# Mutating a minibinder against a Fur family regulator

The target is a Fur family transcriptional regulator from Eubacteriales.

Target sequence: MTRQKALILEIMRQQRPQHLTADEIFCHARQQMPHIARGTVYRNLKLMERDGEVAHLEMAGGPDRYDCNPIPHGHLLCDGCGELTDLPVVGLIREVEAAIGTEVRGYTLTIHYLCPHCRAKNAQ

Starting binder: QPLARITLILEFPDERVEAEAYAPADDLTTVDFSLRRPNDKRLPMRFILQPDGTLRVEAVAVPQ

A model of the two together, with the target as the first chain:
Amino acid sequence: MTRQKALILEIMRQQRPQHLTADEIFCHARQQMPHIARGTVYRNLKLMERDGEVAHLEMAGGPDRYDCNPIPHGHLLCDGCGELTDLPVVGLIREVEAAIGTEVRGYTLTIHYLCPHCRAKNAQ
Amino acid sequence: QPLARITLILEFPDERVEAEAYAPADDLTTVDFSLRRPNDKRLPMRFILQPDGTLRVEAVAVPQ
């Protein structure tokens, strides 16, 4: 494990339960490795996603986020403010495999809603 | 009733499949996903929110 990779994982772990963007990870990493390049952080995140060490969370209204817990679980996302909360899920893989008949290697489950505060703002 | 949009990305050995469903935000007792590929298959599931905040997923019973 390279020093840059170990730092990235430590940052993500220390900032839990936040799901950081690549730029946020870079900003934290620069505090400890002032010469680390932004591209190095982005490249490491892509490699760690390929290797199953982090999850890449695609976002429809802002920059994508990363999760250092690669075990499949769900998320709640407020489309108004972008708050992302972990949602523990049980039984999803088993039920999909039973219905489809094919191994499930992993999943991303997201519930998109508008939290009460954002709903109040939109209603005027 | 506000609606929650539920997206599900499934990782299979050879492909990644996206599915989408809508349900009332305060009642996720039945969520029916439509898989976009390969056959646009429907995948009805029951979501049960446990008291500890865990979401239990069960198959919808097939009518007899």

Nothing was measured in a lab: every structure and every effect on binding below is a computed prediction.

Mutant 1. Predicted binding for Thr7Ile seemed level with the starting design, which remained the incumbent. Thr7, on the binder's first strand, had paired its backbone with target Thr110 and hydrogen-bonded to target His112. Isoleucine kept only the backbone pairing, suggesting that the bond to the histidine was dispensable.

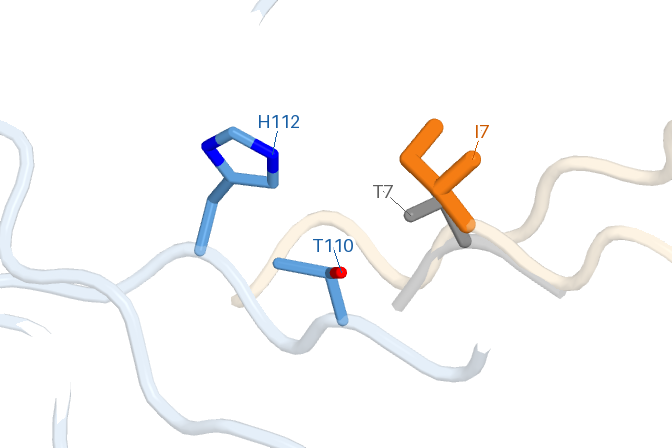
Thr7Ile beside target Thr110 and His112, with the old side chain gray, the new one orange and target residues blue. Here and below, any dashes link polar atoms that lie close in one sampled model; a bond that most other predictions lack is treated as absent in the text.

Mutant 2. The binder was changed by Val57His, and modelled binding weakened. Val57, on the fifth strand, had paired with the backbone of target Val90 and rested against target Leu92. Histidine touched more of the target and made new hydrogen bonds, including one to Glu95, but lost the backbone pairing. A larger, polar ring probably fitted this hydrophobic spot poorly.

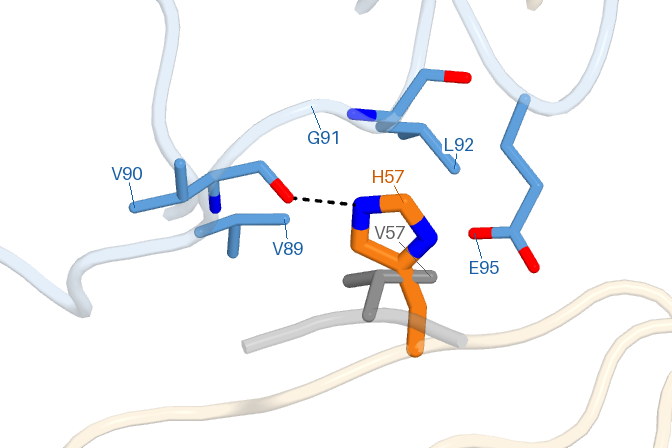
Val57His with target Val89, Val90, Gly91, Leu92 and Glu95.

Mutant 3. Thr7Ile + Ala25Gln + Pro38Lys was predicted to outdo the incumbent, and replaced it. In a binder loop, Ala25 had made no steady contact, whereas Gln25 lay against target Tyr113 and Leu114 and hydrogen-bonded to the latter's backbone. Neighbouring Asp26 gained a salt bridge to target Arg119. Ile7 behaved as before, and loop position 38 stayed clear of the target. Gln25 is a plausible source of the gain, but it was never tested alone.

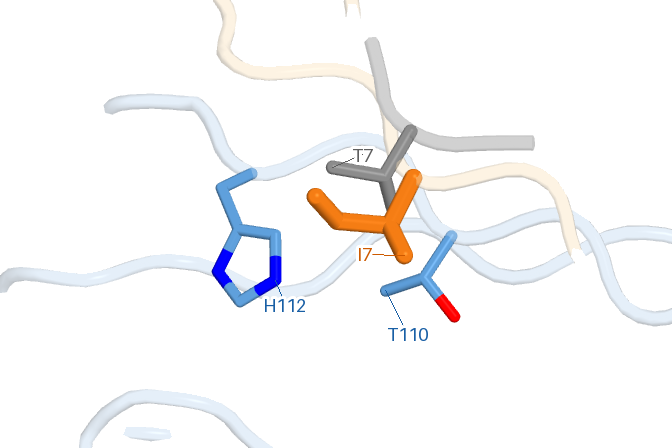
Thr7Ile with target Thr110 and His112.

Mutant 4. Expected binding for Glu11Asp was about the same, and the incumbent stayed. Both first-strand residues paired with the backbone of target Arg105 and Gly106. That pairing needs no particular side chain, which may explain why a shorter acid was tolerated.

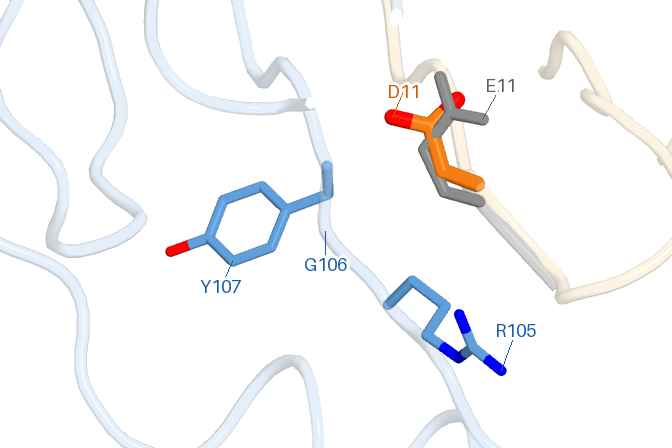
Glu11Asp with target Arg105, Gly106 and Tyr107.

Mutant 5. With Leu10Ile, predicted binding fell. Leu10, on the first strand, had nestled against Val96 in a target helix, and isoleucine kept that contact while adding target Val104. The contacts do not readily explain the loss, though branching closer to the backbone may suit this space less well.

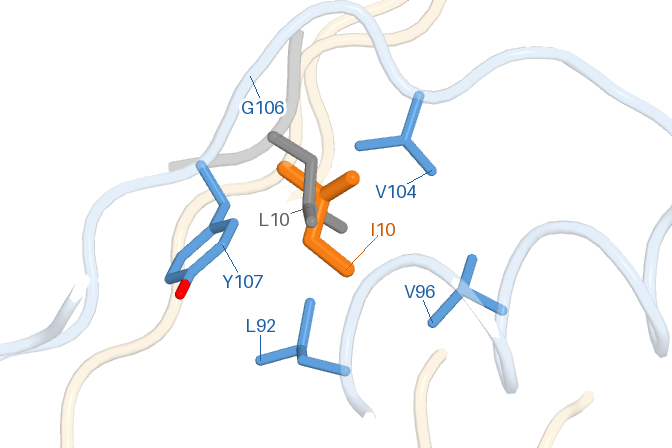
Leu10Ile among target Leu92, Val96, Val104 and Tyr107.

Mutant 6. Modelling placed Gln25Trp + Lys41Trp + Val57Tyr far below the incumbent. Trp25 touched target Leu76 and Tyr113 but gave up the hydrogen bond to target Leu114, and the adjacent salt bridge vanished. Trp41 lost the lysine's contact with target Ile100. Tyr57 touched target Glu95 but let go of Val90 and Leu92. Any of these bulky rings could have contributed.

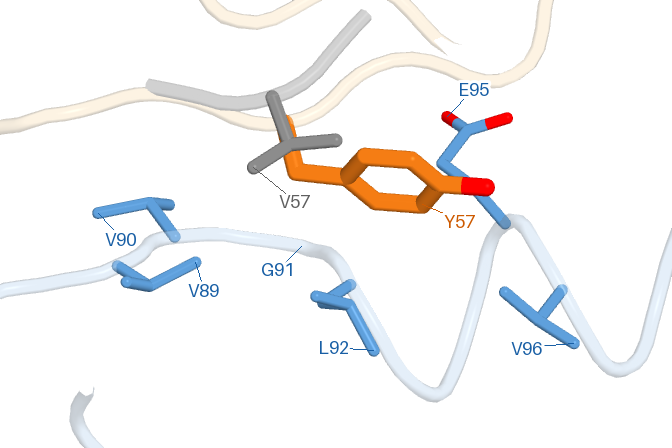
Val57Tyr with target Val90, Leu92, Glu95 and Val96.

Mutant 7. Computed binding for Lys41Arg matched the incumbent's, so it was not adopted. This loop residue traded contact with target Ile100 for a hydrogen bond to the backbone of target Ala99, apparently an even exchange between long, positive side chains.

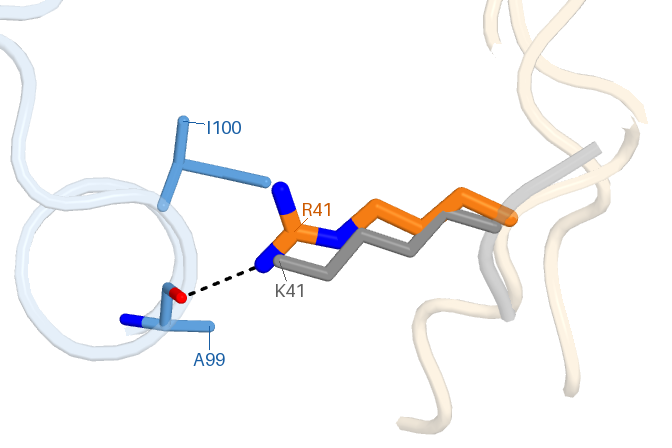
Lys41Arg with target Ala99 and Ile100.

Mutant 8. Pro2Gln had no net effect on predicted binding, and was left behind. Near the binder's N-terminus, proline had leaned on target Arg119, while glutamine touched target Leu114 instead. Neither contact looked decisive.

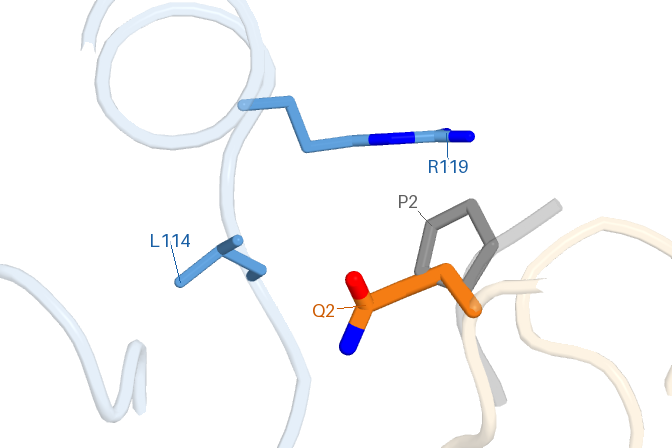
Pro2Gln with target Leu114 and Arg119.

Mutant 9. Asp26Ser was predicted to bind less well than the incumbent. The loop aspartate had formed a salt bridge with target Arg119, and the short, neutral serine made no lasting contact. As a lone mutation, this is good evidence that the charge pair helped.

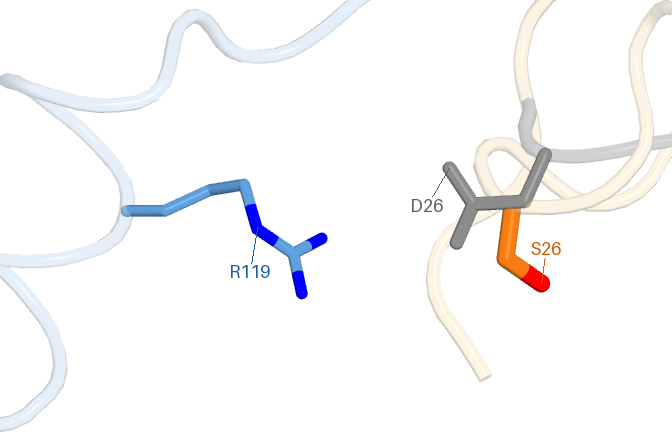
Asp26Ser with target Arg119.

Mutant 10. Modelled binding for Gln1Tyr + Glu11Gln + Phe12Glu was weaker than the incumbent's. The binder's first residue lost a faint contact with target Arg119, and Gln11 preserved the backbone pairing. Phe12, at the end of the first strand, had sat among target Val96, Ile100, Thr102 and Val104, but glutamate reached only Thr102. Putting a charge in this mostly hydrophobic patch was the likeliest cost.

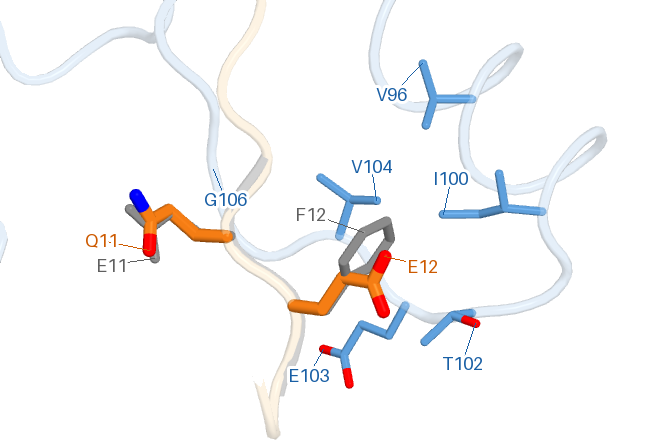
Glu11Gln and Phe12Glu with target Val96, Ile100, Thr102, Val104 and Gly106.

Mutant 11. Phe12Tyr impaired predicted binding. Tyrosine retained target Val96, Thr102 and Val104 but lost Ile100. The side chains differ only by a hydroxyl, so the patch seemed to have little tolerance for added polarity or length.

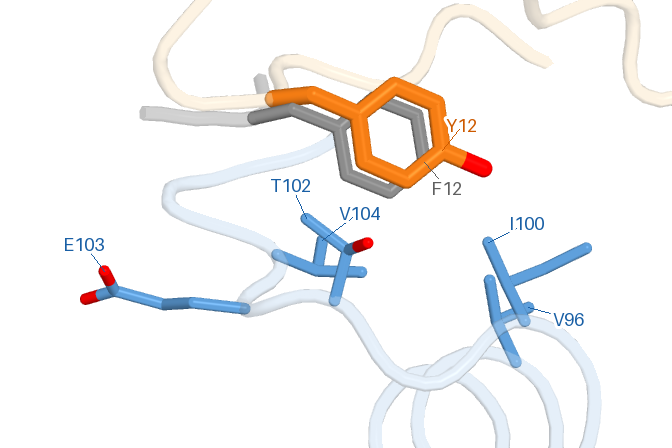
Phe12Tyr with target Val96, Ile100, Thr102 and Val104.

Mutant 12. In the model, Ala4Thr + Ile7Asn + Phe12Ile fell below the incumbent. Thr4, like alanine, only grazed the target around Ile111 and His112, and Asn7 kept the pairing with target Thr110. Ile12 held target Ile100 and Val104 but lost Val96 and Thr102. It may have been too small to replace the ring, though the other mutations could share the blame.

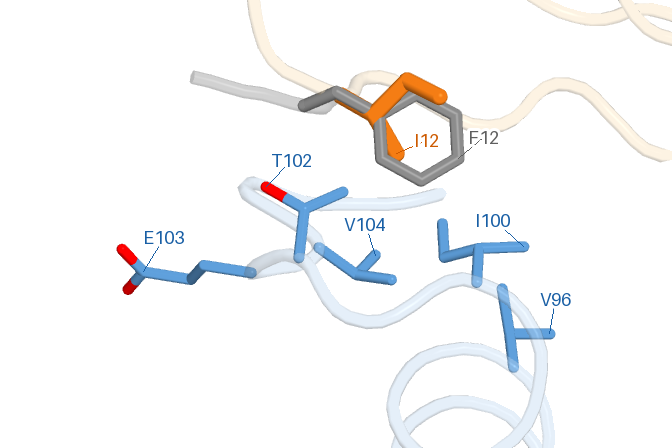
Phe12Ile with target Val96, Ile100, Thr102 and Val104.

Mutant 13. Expected binding for Asp26Gln + Leu55Phe + Val57Ile was lower than for the incumbent. Gln26 lost the salt bridge to target Arg119. On the fifth strand, Phe55 kept its backbone pairing and swapped contact with target Val89 for Ile111. Ile57 touched target Leu92 and Glu95 but no longer paired with Val90. The missing salt bridge or the broken pairing could each account for the drop.

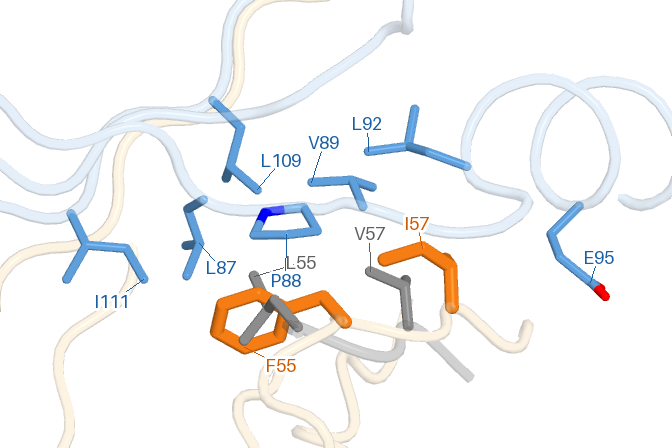
Leu55Phe and Val57Ile with target Leu87, Val89, Leu92, Glu95 and Ile111.

Mutant 14. Ile48Arg enhanced predicted binding and became the incumbent. Neither residue, on the binder's fourth strand, made steady contact with the target, so direct contacts do not explain the gain. Elsewhere, binder Val57 gained contact with target Gly91, and binder Val60 with target Glu95 and Val96, while a few other contacts lapsed. The fifth strand may have settled differently.

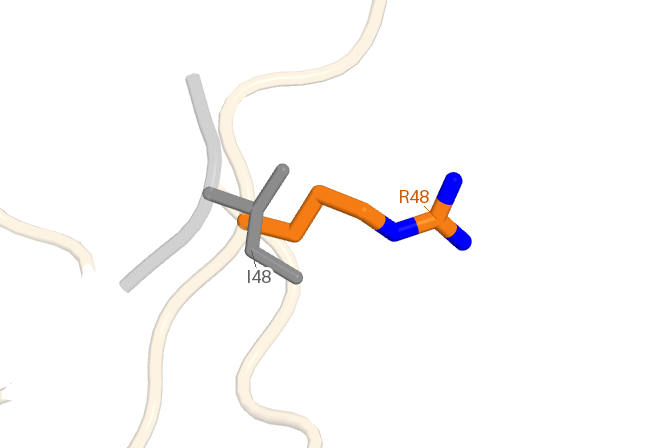
Ile48Arg, with no target residue close enough to be drawn.

Mutant 15. Leu10Phe + Phe12Ile + Glu18Lys came out far below the new incumbent in predicted binding. Phe10 reached beyond target Val96 to Leu92, Val104 and Tyr107, while Ile12 exchanged target Val96 for Ile100. Position 18, on the second strand, stayed out of contact. Moving the ring from position 12 to 10 may have spoiled the fit despite the added contacts.

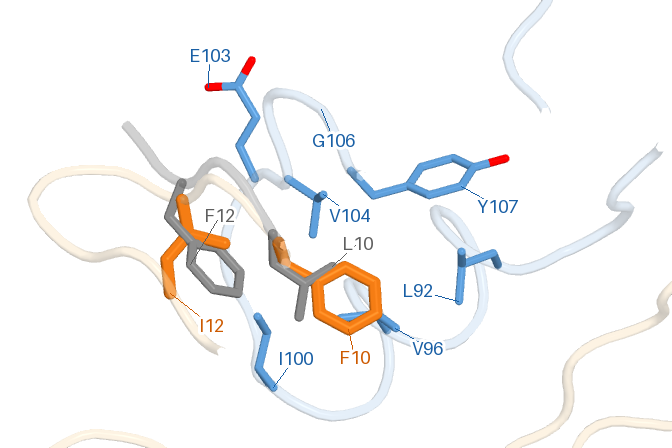
Leu10Phe and Phe12Ile with target Leu92, Val96, Ile100, Val104 and Tyr107.

Mutant 16. Computed binding for Leu10Ser + Glu11Ala + Pro13Gln was much weaker than the incumbent's. Ser10 abandoned target Val96 for a hydrogen bond to the backbone of target Gly106, and Ala11 lost the pairing with target Arg105 and Gly106. In the next loop, Gln13 merely brushed target Arg105, where proline had rested against both it and Glu103. This end of the strand appeared to have come loose.

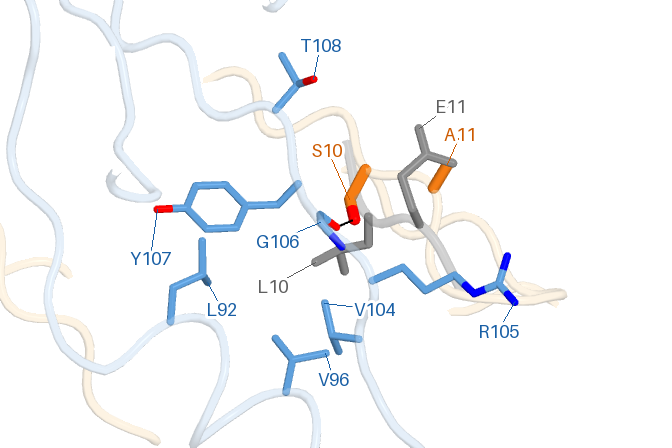
Leu10Ser and Glu11Ala with target Val96, Val104, Arg105 and Gly106.

Mutant 17. With Leu10Asp, modelled binding dropped sharply. Aspartate lost target Val96 and only skimmed Val104. The binder shifted on the target, and its Glu11 lost the pairing with target Arg105 and Gly106. Burying a charge among hydrophobic residues is costly, which probably drove the movement.

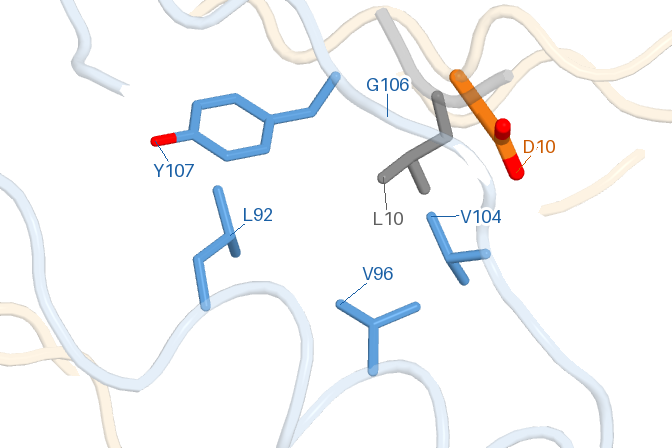
Leu10Asp among target Leu92, Val96, Val104 and Tyr107.

Mutant 18. The prediction put Ile7Gln + Glu11Tyr + Leu55Ser below the incumbent. All three kept their backbone pairing and added hydrogen bonds to the target: Gln7 to Glu58 and His112, Tyr11 to Glu49, and Ser55 to the backbone of Pro88. Such bonds compete with water and often gain little, while serine presumably covered target Leu87 less well than leucine had.

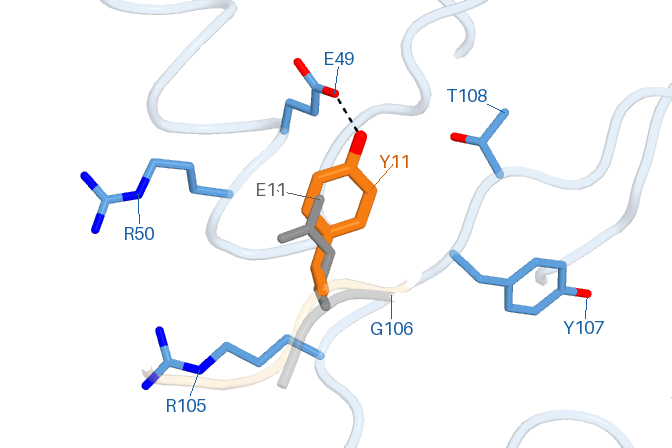
Glu11Tyr with target Glu49, Arg105, Gly106 and Tyr107.

Mutant 19. Predicted binding for Ile9Val + Leu10Phe + Glu11Leu was lower than for the incumbent. Val9 still paired with target Thr108, and Leu11 with target Arg105 and Gly106. Phe10 again spread from target Val96 to Leu92, Val104 and Tyr107. Both mutants carrying it lost ground, hinting at crowding, but it was never tested alone.

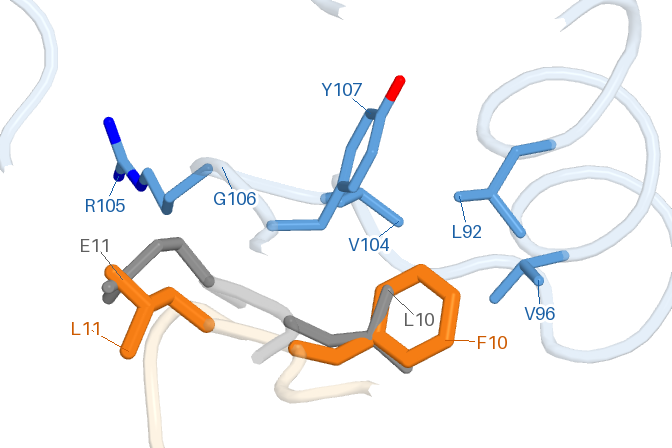
Leu10Phe and Glu11Leu with target Leu92, Val96, Val104, Arg105 and Gly106.

The best design overall was mutant 14, carrying Thr7Ile + Ala25Gln + Pro38Lys + Ile48Arg. It was predicted to bind far better than the starting design, with a confidently modelled interface.

Final binder: QPLARIILILEFPDERVEAEAYAPQDDLTTVDFSLRRKNDKRLPMRFRLQPDGTLRVEAVAVPQ

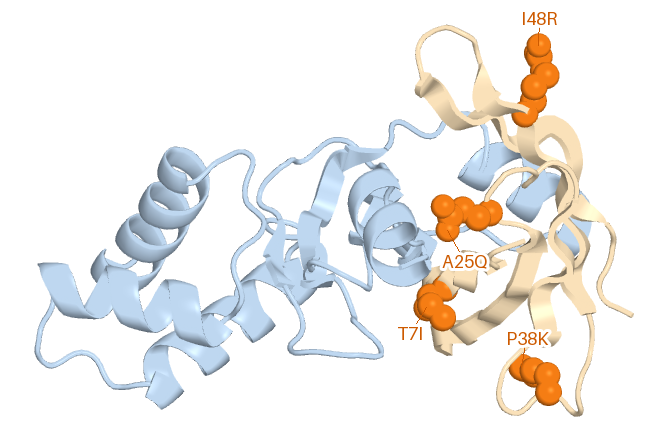
The final complex, with the target pale blue, the binder pale orange and side chains that differ from the start as orange spheres.

The predictions favored a binder that pairs backbone with the target in two places: binder residues 5, 7, 9 and 11 along target Arg105 to His112, and binder residues 55 and 57 with target Pro88 and Val90. Positions 7 and 11 tolerated some change in side chain. The hydrophobic positions were more demanding, favoring leucine at 10 against target Val96, phenylalanine at 12 by target Val96 and Val104, and a compact valine at 57 against target Leu92.

At the edge, the predictions favored aspartate at binder position 26 for target Arg119 and, less certainly, glutamine at 25 for the backbone of target Leu114. Arginine at 48 helped without touching the target. They argued against polar or charged residues at 10 and 12, larger ones at 57, and removing the charge at 26. Even close hydrophobic substitutes could cost predicted binding, and extra contacts were no guarantee of a better design.